The target was a glyoxalase-like domain-containing protein from Myxococcota.

Target sequence: MQHSVELVMMQAREVAPTAAFYVEALGFEHLGGDADGATLQRGSLQLVIQRDPEFTPASGPRVHVPVELPTLESVWEHDRASNPDLPGPQLAAGGIFEYLTRDPAGNVVRLKAPIPTSAPPTPR

Starting minibinder sequence: PDWEKIIKDFMRENDLDTPEAEAVLDKVMAEKFKDEDLEEFYNDLVEYVKKGAKSPETFVQMMEYYLEEMKERQAAEEAAAQ

In silico complex, binder last:
């Protein structure tokens, strides 16, 4: 049983397309909301998106989202369709791929995916 | 088994046989790892492709990560035998 939820507050000029990114690309569940705000959740991570028509995104990561490696690569592949020279995912210490992307509001999102590991040795 | 051939064929079949990936494989083979270690390395590569992650760039980085882990394990085993 999960005993805590990590809460991240973020802003967007348009809530709906921003929420759709997290739901459709990253597998978040839409818990509720309207045009002025949305609450999303994936595992122990909850996002609250608030509408701000004058929002200007910061340059550093707003949220760190653990995903599976195919999801991380899929986001990168989509991004590079518009920018073919985009730097790809980087494998960090501890065996975690990282990739920085932006949601539709321009918030920087750090995706983290552990490398796949082989199954435990099969007895012979 | 001829692990170099098996892995090269696997990489080619999956369009992952880039010069960078082959260079890492050359390093793996030069280290003279045990067959059990080479089989584990191969199984790790198979799992990468099985999970649907097929980017050559992440594949090469994963190969390098596994190579370093294998080298560290081999060095620890050699030190324990001294």
């Amino acid at each position: 049983m999960q005993h805590s939820v990590e809460l991240v507050m973020m802003q967007a000029r348009e809530v709906a397309p921003t929420a759709a990114f997290y739901v459709e690309a990253l597998g978040f569940e839409h818990l509720g909301g309207d045009a002025d705000g949305a609450t999303l959740q994936r595992g122990s991570l909850q996002l609250v998106i608030q509408r701000d028509p004058e929002f200007t995104p910061a340059s550093g990561p707003r949220v760190h989202v653990p995903v599976e490696l195919p999801t991380l690569e899929s986001v990168w592949e989509h991004d590079r369709a518009s920018n073919p020279d985009l730097p790809g995912p980087q494998l960090a210490a501890g065996g975690i791929f990282e990739y920085l992307t932006r949601d539709p509001a321009g918030n920087v999102v750090r995706l983290k995916a552990p490398i796949p590991t082989s199954a435990p040795p099969t007895p012979r | 088994p001829d692990w170099e051939k098996i892995i090269k064929d696997f990489m080619r079949e999956n369009d992952l046989d880039t010069p960078e990936a082959e260079a890492v494989l050359d390093k793996v083979m030069a280290e003279k790892f045990k067959d059990e270690d080479l089989e584990e390395f191969y199984n790790d590569l198979v799992e990468y492709v099985k999970k649907g992650a097929k980017s050559p760039e992440t594949f090469v980085q994963m190969m390098e990560y596994y190579l370093e882990e294998m080298k560290e394990r081999q060095a620890a085993e050699e030190a324990a035998a001294q």

All structures and binding outcomes here were computed, and none was measured.

## Round 1: glutamine 61 to alanine

Gln61, in the binder's fourth helix, hydrogen-bonded to the backbone of target Pro89 and Leu91 and lay against Leu91 and Phe97. Per the model, mutation to alanine probably lowered affinity. Alanine kept only the Phe97 contact, and the lost hydrogen bonds and reach likely explained the drop.

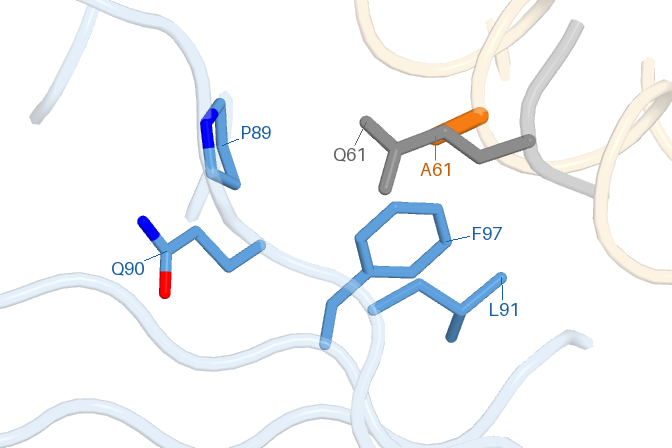
Glutamine 61 to alanine near target Pro89, Leu91 and Phe97, with the old side chain gray, the new one orange and target residues blue. In every panel, a dashed line is a polar contact in that particular model; the text follows the consensus of the predictions, so the two can differ.

## Round 2: tyrosine 65 to threonine

On the same helix, Tyr65 rested against target Leu91, Gly94, Gly95 and Ile115. The threonine variant's predicted affinity sank far below that of the starting design. No reliable bound structure emerged. Glycines leave a target's backbone exposed to a flat ring, and threonine was probably too short to cover this patch.

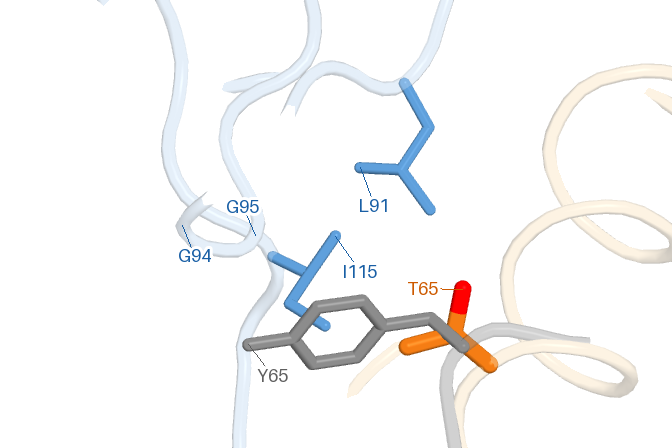
Tyrosine 65 to threonine near target Leu91, Gly94, Gly95 and Ile115.

## Round 3: glutamate 57 to methionine

Glu57, early in the fourth helix, touched target Trp76. Methionine gave about the same predicted affinity and was not kept. It retained Trp76 and reached target Gly88 and Pro89, while binder Asp44 gained a hydrogen bond to target Thr117, all without evident benefit.

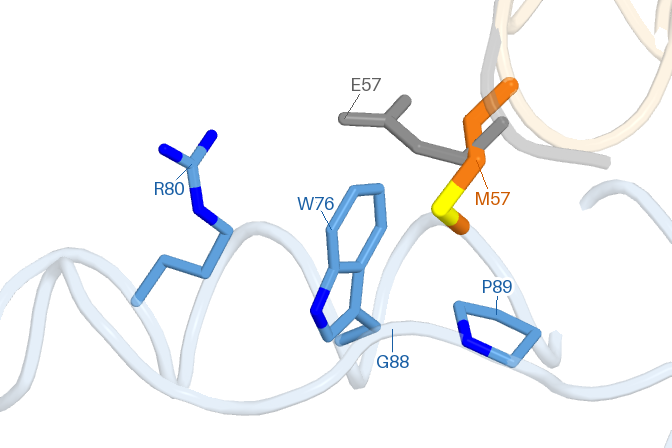
Glutamate 57 to methionine near target Trp76, Arg80, Gly88 and Pro89.

## Round 4: glutamate 57 to valine

The same glutamate beside target Trp76 became valine. The modelled interaction roughly kept its strength, and glutamate stayed. Valine also touched Trp76, suggesting that this contact tolerated quite different side chains.

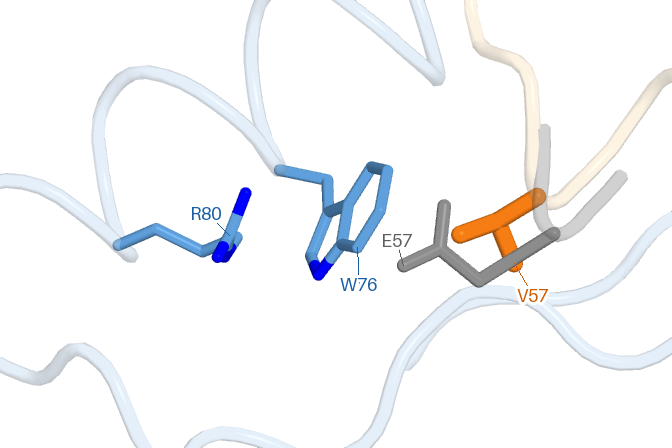
Glutamate 57 to valine near target Trp76 and Arg80.

## Round 5: lysine 51 to glutamine

Lys51, in the binder's third helix, leaned on target Pro116. Glutamine made for a better predicted binder, and this variant became the best design so far. It touched the same proline, so the contacts did not explain the gain from removing the positive charge.

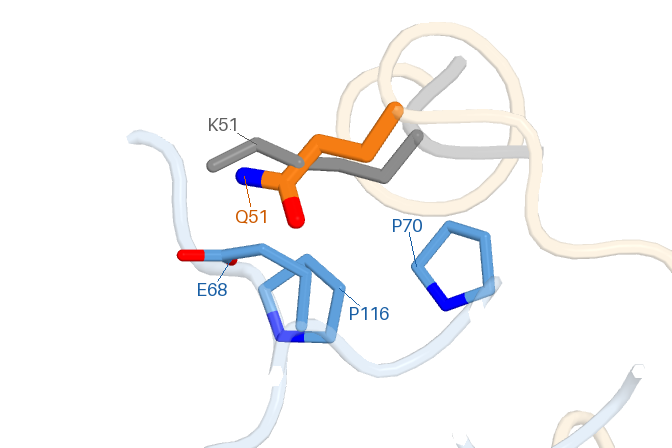
Lysine 51 to glutamine near target Glu68, Pro70 and Pro116.

## Round 6: glutamate 47 to histidine

Glu47, in the third helix, lay along the target loop at Pro116, Thr117 and Ser118. With histidine, the binder was predicted to bind far worse. Histidine kept those contacts and hydrogen-bonded to the Thr117 backbone, but binder Tyr65 lost a hydrogen bond to the backbone of target Gly95. The ring may have shifted the binder's seating.

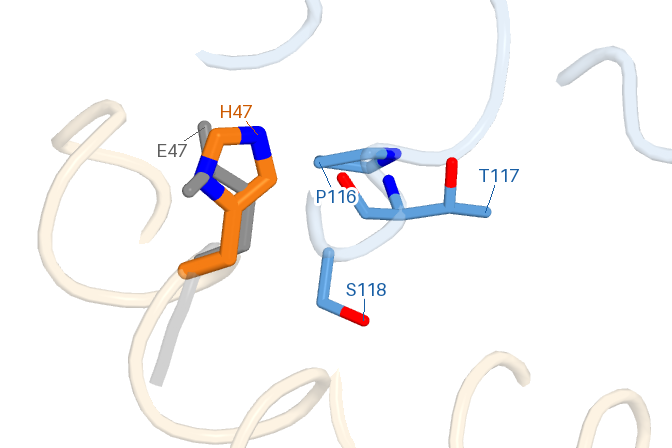
Glutamate 47 to histidine near target Pro116, Thr117 and Ser118.

## Round 7: alanine 53 to leucine

Ala53, in the loop between the binder's third and fourth helices, touched target Leu69. Per the model, leucine probably lowered affinity sharply. The complex could not be modelled with confidence. Although leucine suits a hydrophobic neighbour, there may have been room for little more than a methyl group.

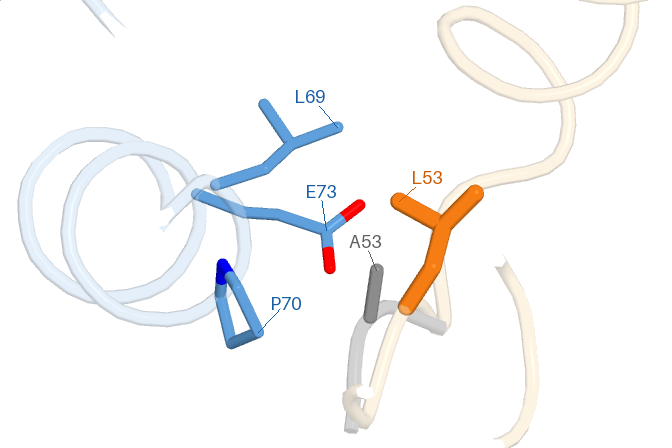
Alanine 53 to leucine near target Leu69, Pro70 and Glu73.

## Round 8: glycine 52 to leucine

Gly52, in the same loop, only grazed target Pro70. The leucine variant's predicted affinity fell far below that of the best design so far. Its placement on the target was uncertain. Glycine allows backbone angles that other residues resist, and the turn may have needed them.

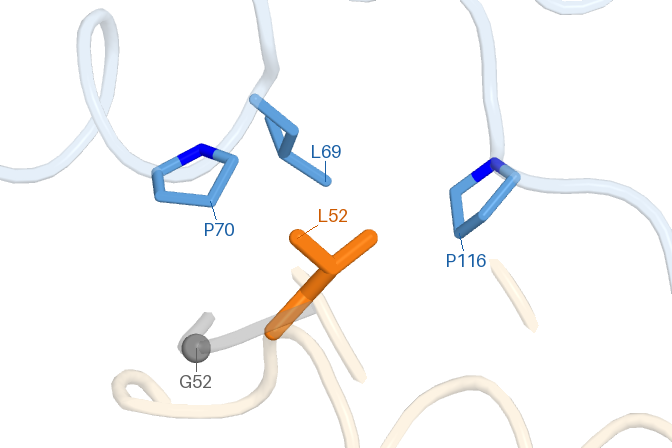
Glycine 52 to leucine near target Leu69, Pro70 and Pro116.

## Round 9: alanine 53 to aspartate

Binder Ala53, next to target Leu69, became aspartate. The result was a large loss in predicted affinity, with no dependable bound structure. Besides adding bulk, aspartate would have put a negative charge near a hydrophobic residue and the target's acidic Glu73.

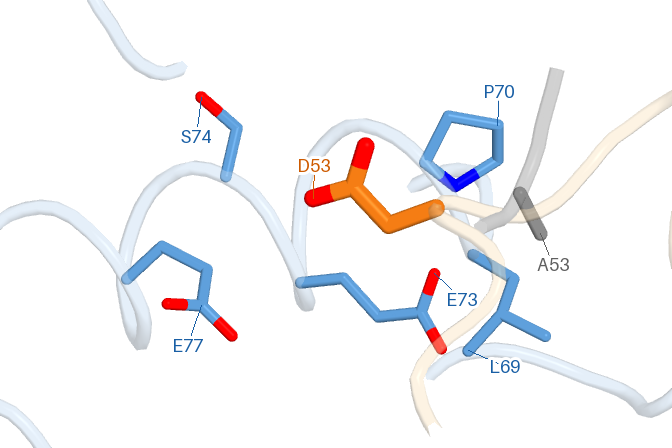
Alanine 53 to aspartate near target Leu69, Glu73 and Glu77.

## Round 10: glutamate 47 to arginine

Binder Glu47, alongside target Pro116, Thr117 and Ser118, became arginine. The modelled interaction lost much of its strength. Arginine touched Pro116 and hydrogen-bonded to the Thr117 backbone but left Ser118. As with histidine, the added bond did not compensate, suggesting that glutamate's charge or smaller size mattered.

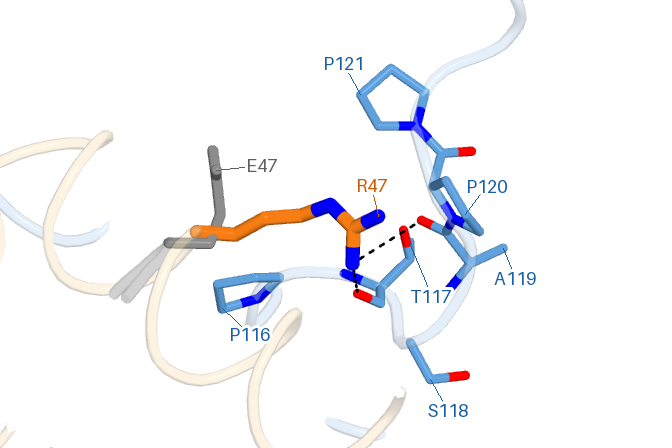
Glutamate 47 to arginine beside the target stretch from Pro116 to Pro121.

## Round 11: threonine 58 to serine

Thr58, in the fourth helix, hydrogen-bonded to target Glu73 and nestled against Glu73, Pro89 and Phe97. Serine made for a far worse predicted binder. It kept the hydrogen bond and Phe97 but lost the close fit against Glu73 and Pro89, so threonine's methyl group had probably filled important space.

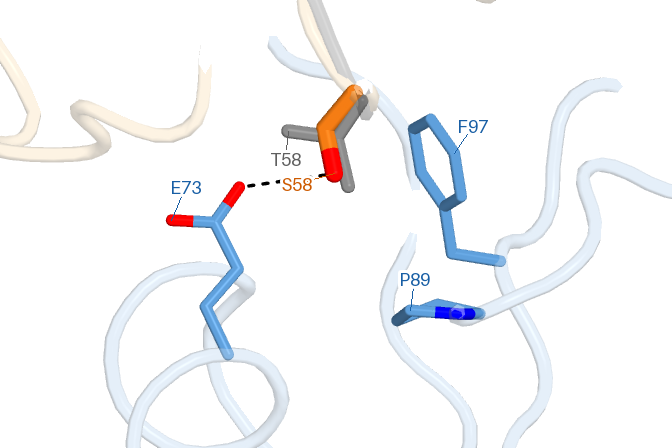
Threonine 58 to serine near target Glu73, Pro89 and Phe97.

## Round 12: alanine 53 to tyrosine

This mutation put tyrosine where binder Ala53 met target Leu69. The binder ended up with far weaker predicted binding, and no trustworthy complex was found. Aliphatic, acidic and aromatic replacements had now fared alike, pointing to size as the likely limit.

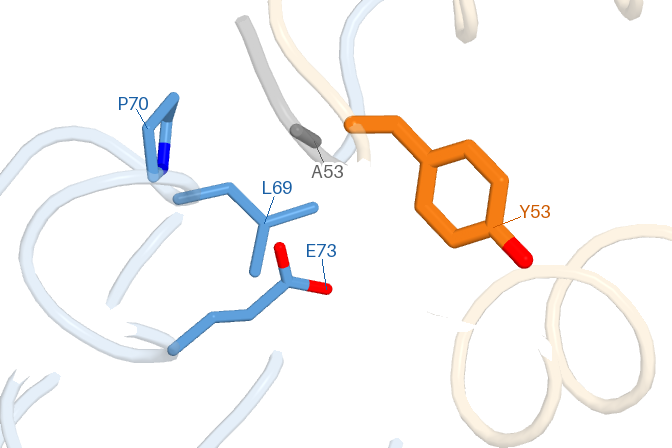
Alanine 53 to tyrosine near target Leu69, Pro70 and Glu73.

## Round 13: tyrosine 48 to methionine

Tyr48, in the third helix, touched target Leu69 and Pro116 and hydrogen-bonded to Glu73. Per the model, methionine probably cut affinity steeply. It retained only Pro116. Binder Met62 gained contact with target Phe97, but binder Glu47 lost Pro116 and Tyr65 lost its bond to Gly95. Tyrosine's rigid ring and hydroxyl had likely tied these target regions together.

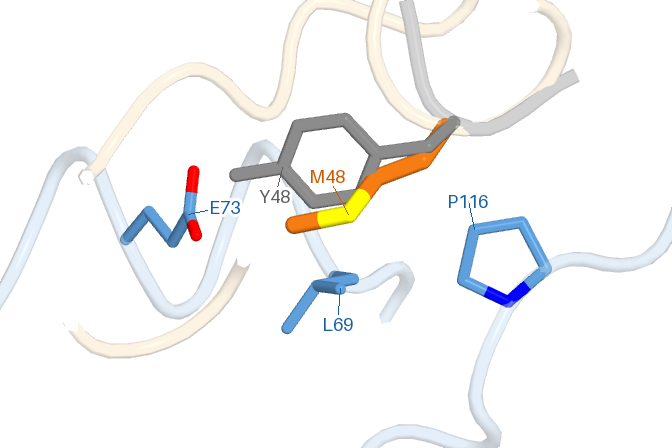
Tyrosine 48 to methionine near target Leu69, Glu73 and Pro116.

## Round 14: glutamine 61 to isoleucine

Binder Gln61, which bonded to the backbone of target Pro89 and Leu91 and touched Leu91 and Phe97, became isoleucine. The variant's predicted affinity dropped below that of the best design so far. Isoleucine kept both nonpolar contacts but neither hydrogen bond, and binder Tyr65 lost its bond to target Gly95. Together with alanine, this suggested that glutamine's amide mattered.

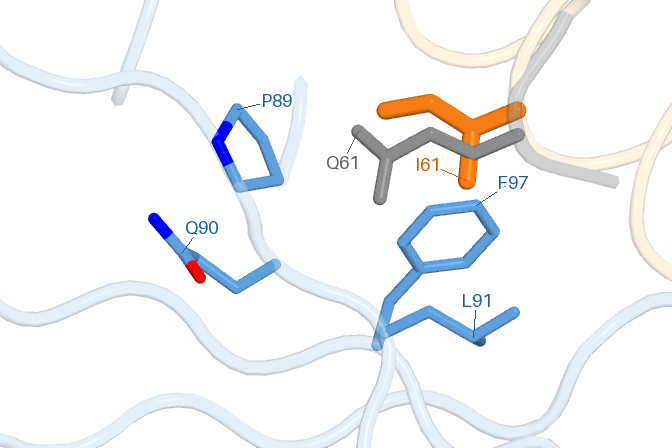
Glutamine 61 to isoleucine near target Pro89, Leu91 and Phe97.

## Round 15: tyrosine 65 to aspartate

Binder Tyr65 now covered target Leu91, Gly95 and Ile115 and hydrogen-bonded to the Gly95 backbone. Aspartate brought a large predicted loss of affinity and left the binding mode unresolved. Like threonine, it was probably too short, and its charge would have suited this nonpolar patch poorly.

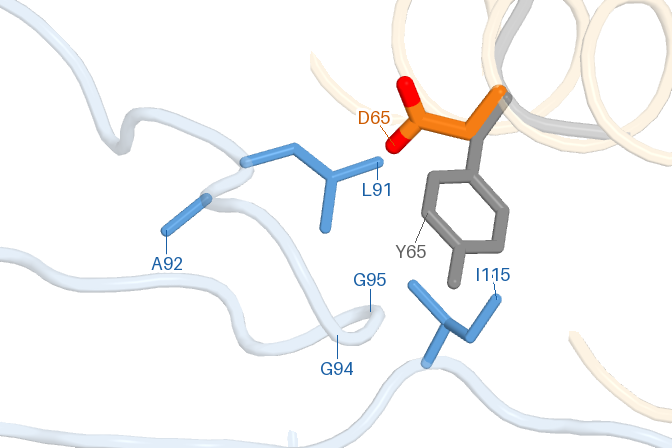
Tyrosine 65 to aspartate, with the variant laid onto the earlier design's pose, near target Leu91, Gly95 and Ile115.

## Round 16: glycine 52 to valine

Binder Gly52, which brushed target Pro70, became valine. The modelled interaction weakened greatly. Valine reached target Leu69 and Pro116, but binder Glu47 lost Pro116, Ala53 lost Leu69, and Tyr48 lost its hydrogen bond to Glu73. A side chain here seemed to distort the turn or displace its neighbours.

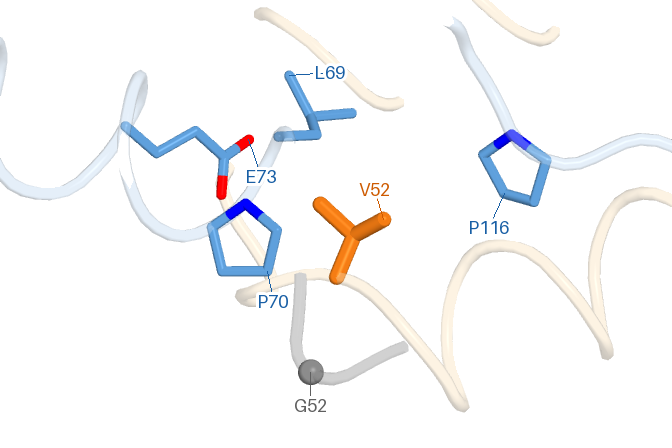
Glycine 52 to valine near target Leu69, Pro70, Glu73 and Pro116.

## Round 17: serine 55 to asparagine

Ser55, in the binder's loop, touched target Glu73 and hydrogen-bonded to it through its backbone. Asparagine made for a better predicted binder and was carried forward with Gln51. It kept both interactions, reached target Trp76 and hydrogen-bonded to Glu77. Binder Asp44 settled against target Ser118, while Glu47 lost Thr117, and Tyr48 and Gln51 lost Pro116. The longer amide's hold on the target helix apparently outweighed those losses.

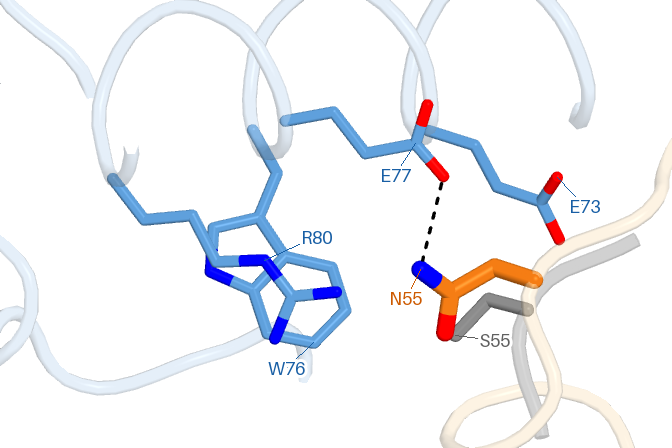
Serine 55 to asparagine near target Glu73, Trp76, Glu77 and Arg80.

## Round 18: threonine 58 to leucine

Binder Thr58, which hydrogen-bonded to target Glu73 and touched Pro89 and Phe97, became leucine. The binder was predicted to bind better than the best design so far, and the mutation was kept. Leucine gave up the hydrogen bond but touched all three residues and added Trp76, while binder Ala53 lost target Leu69. Read alongside serine, this suggested that filling the space mattered more than the hydroxyl.

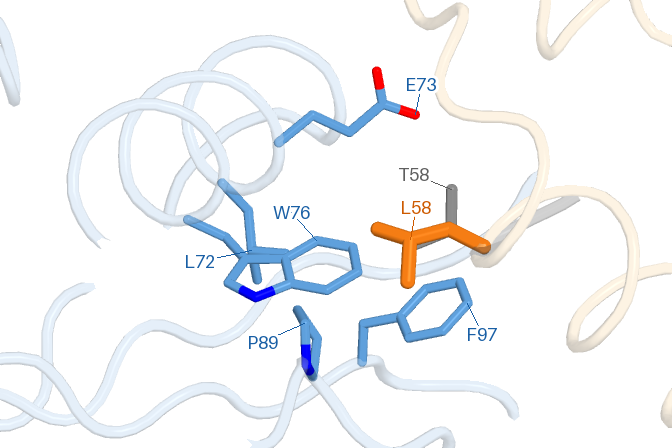
Threonine 58 to leucine near target Glu73, Trp76, Pro89 and Phe97.

## What the predictions favored

The best design overall combined lysine 51 to glutamine, serine 55 to asparagine and threonine 58 to leucine. It had a confidently modelled interface and was predicted to bind far better than the start.

Final sequence: PDWEKIIKDFMRENDLDTPEAEAVLDKVMAEKFKDEDLEEFYNDLVEYVKQGAKNPELFVQMMEYYLEEMKERQAAEEAAAQ

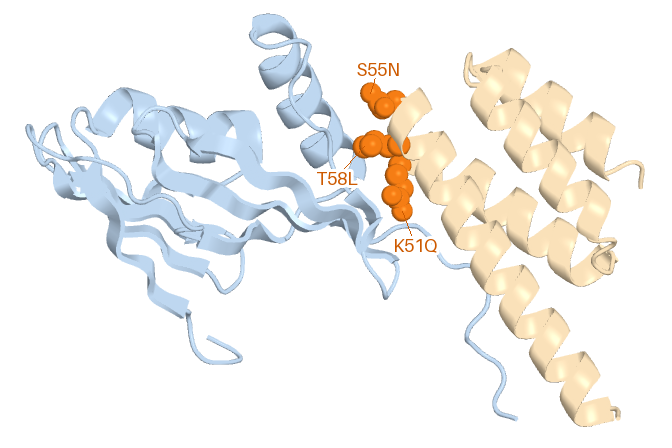
The final complex, with the target pale blue, the binder pale orange and side chains that differ from the start as orange spheres.

The predictions favored a binder that gripped the target helix at Glu73, Trp76 and Glu77 while covering the adjacent nonpolar surface. Glu73 took hydrogen bonds from binder Tyr48 and the backbones of Lys54 and Asn55, and Asn55's amide reached Glu77. Binder position 58 did best with a hydrophobic side chain large enough to meet target Trp76, Pro89 and Phe97. Position 61 favored an amide for the exposed backbone of target Pro89 and Leu91, and position 65 a tyrosine over Leu91, Gly95 and Ile115.

Binder Asp44, Met62 and Tyr66 met the target stretch from Ile115 to Ser118, though none was mutated. Position 47 preferred glutamate, and position 51 glutamine over lysine. Position 57 was tolerant, although its glutamate formed a salt bridge with target Arg80 in the final model.

The predictions argued against enlarging binder Gly52 or Ala53, replacing Tyr48 or Tyr65, shrinking residue 58, removing the amide at 61, or putting histidine or arginine at 47.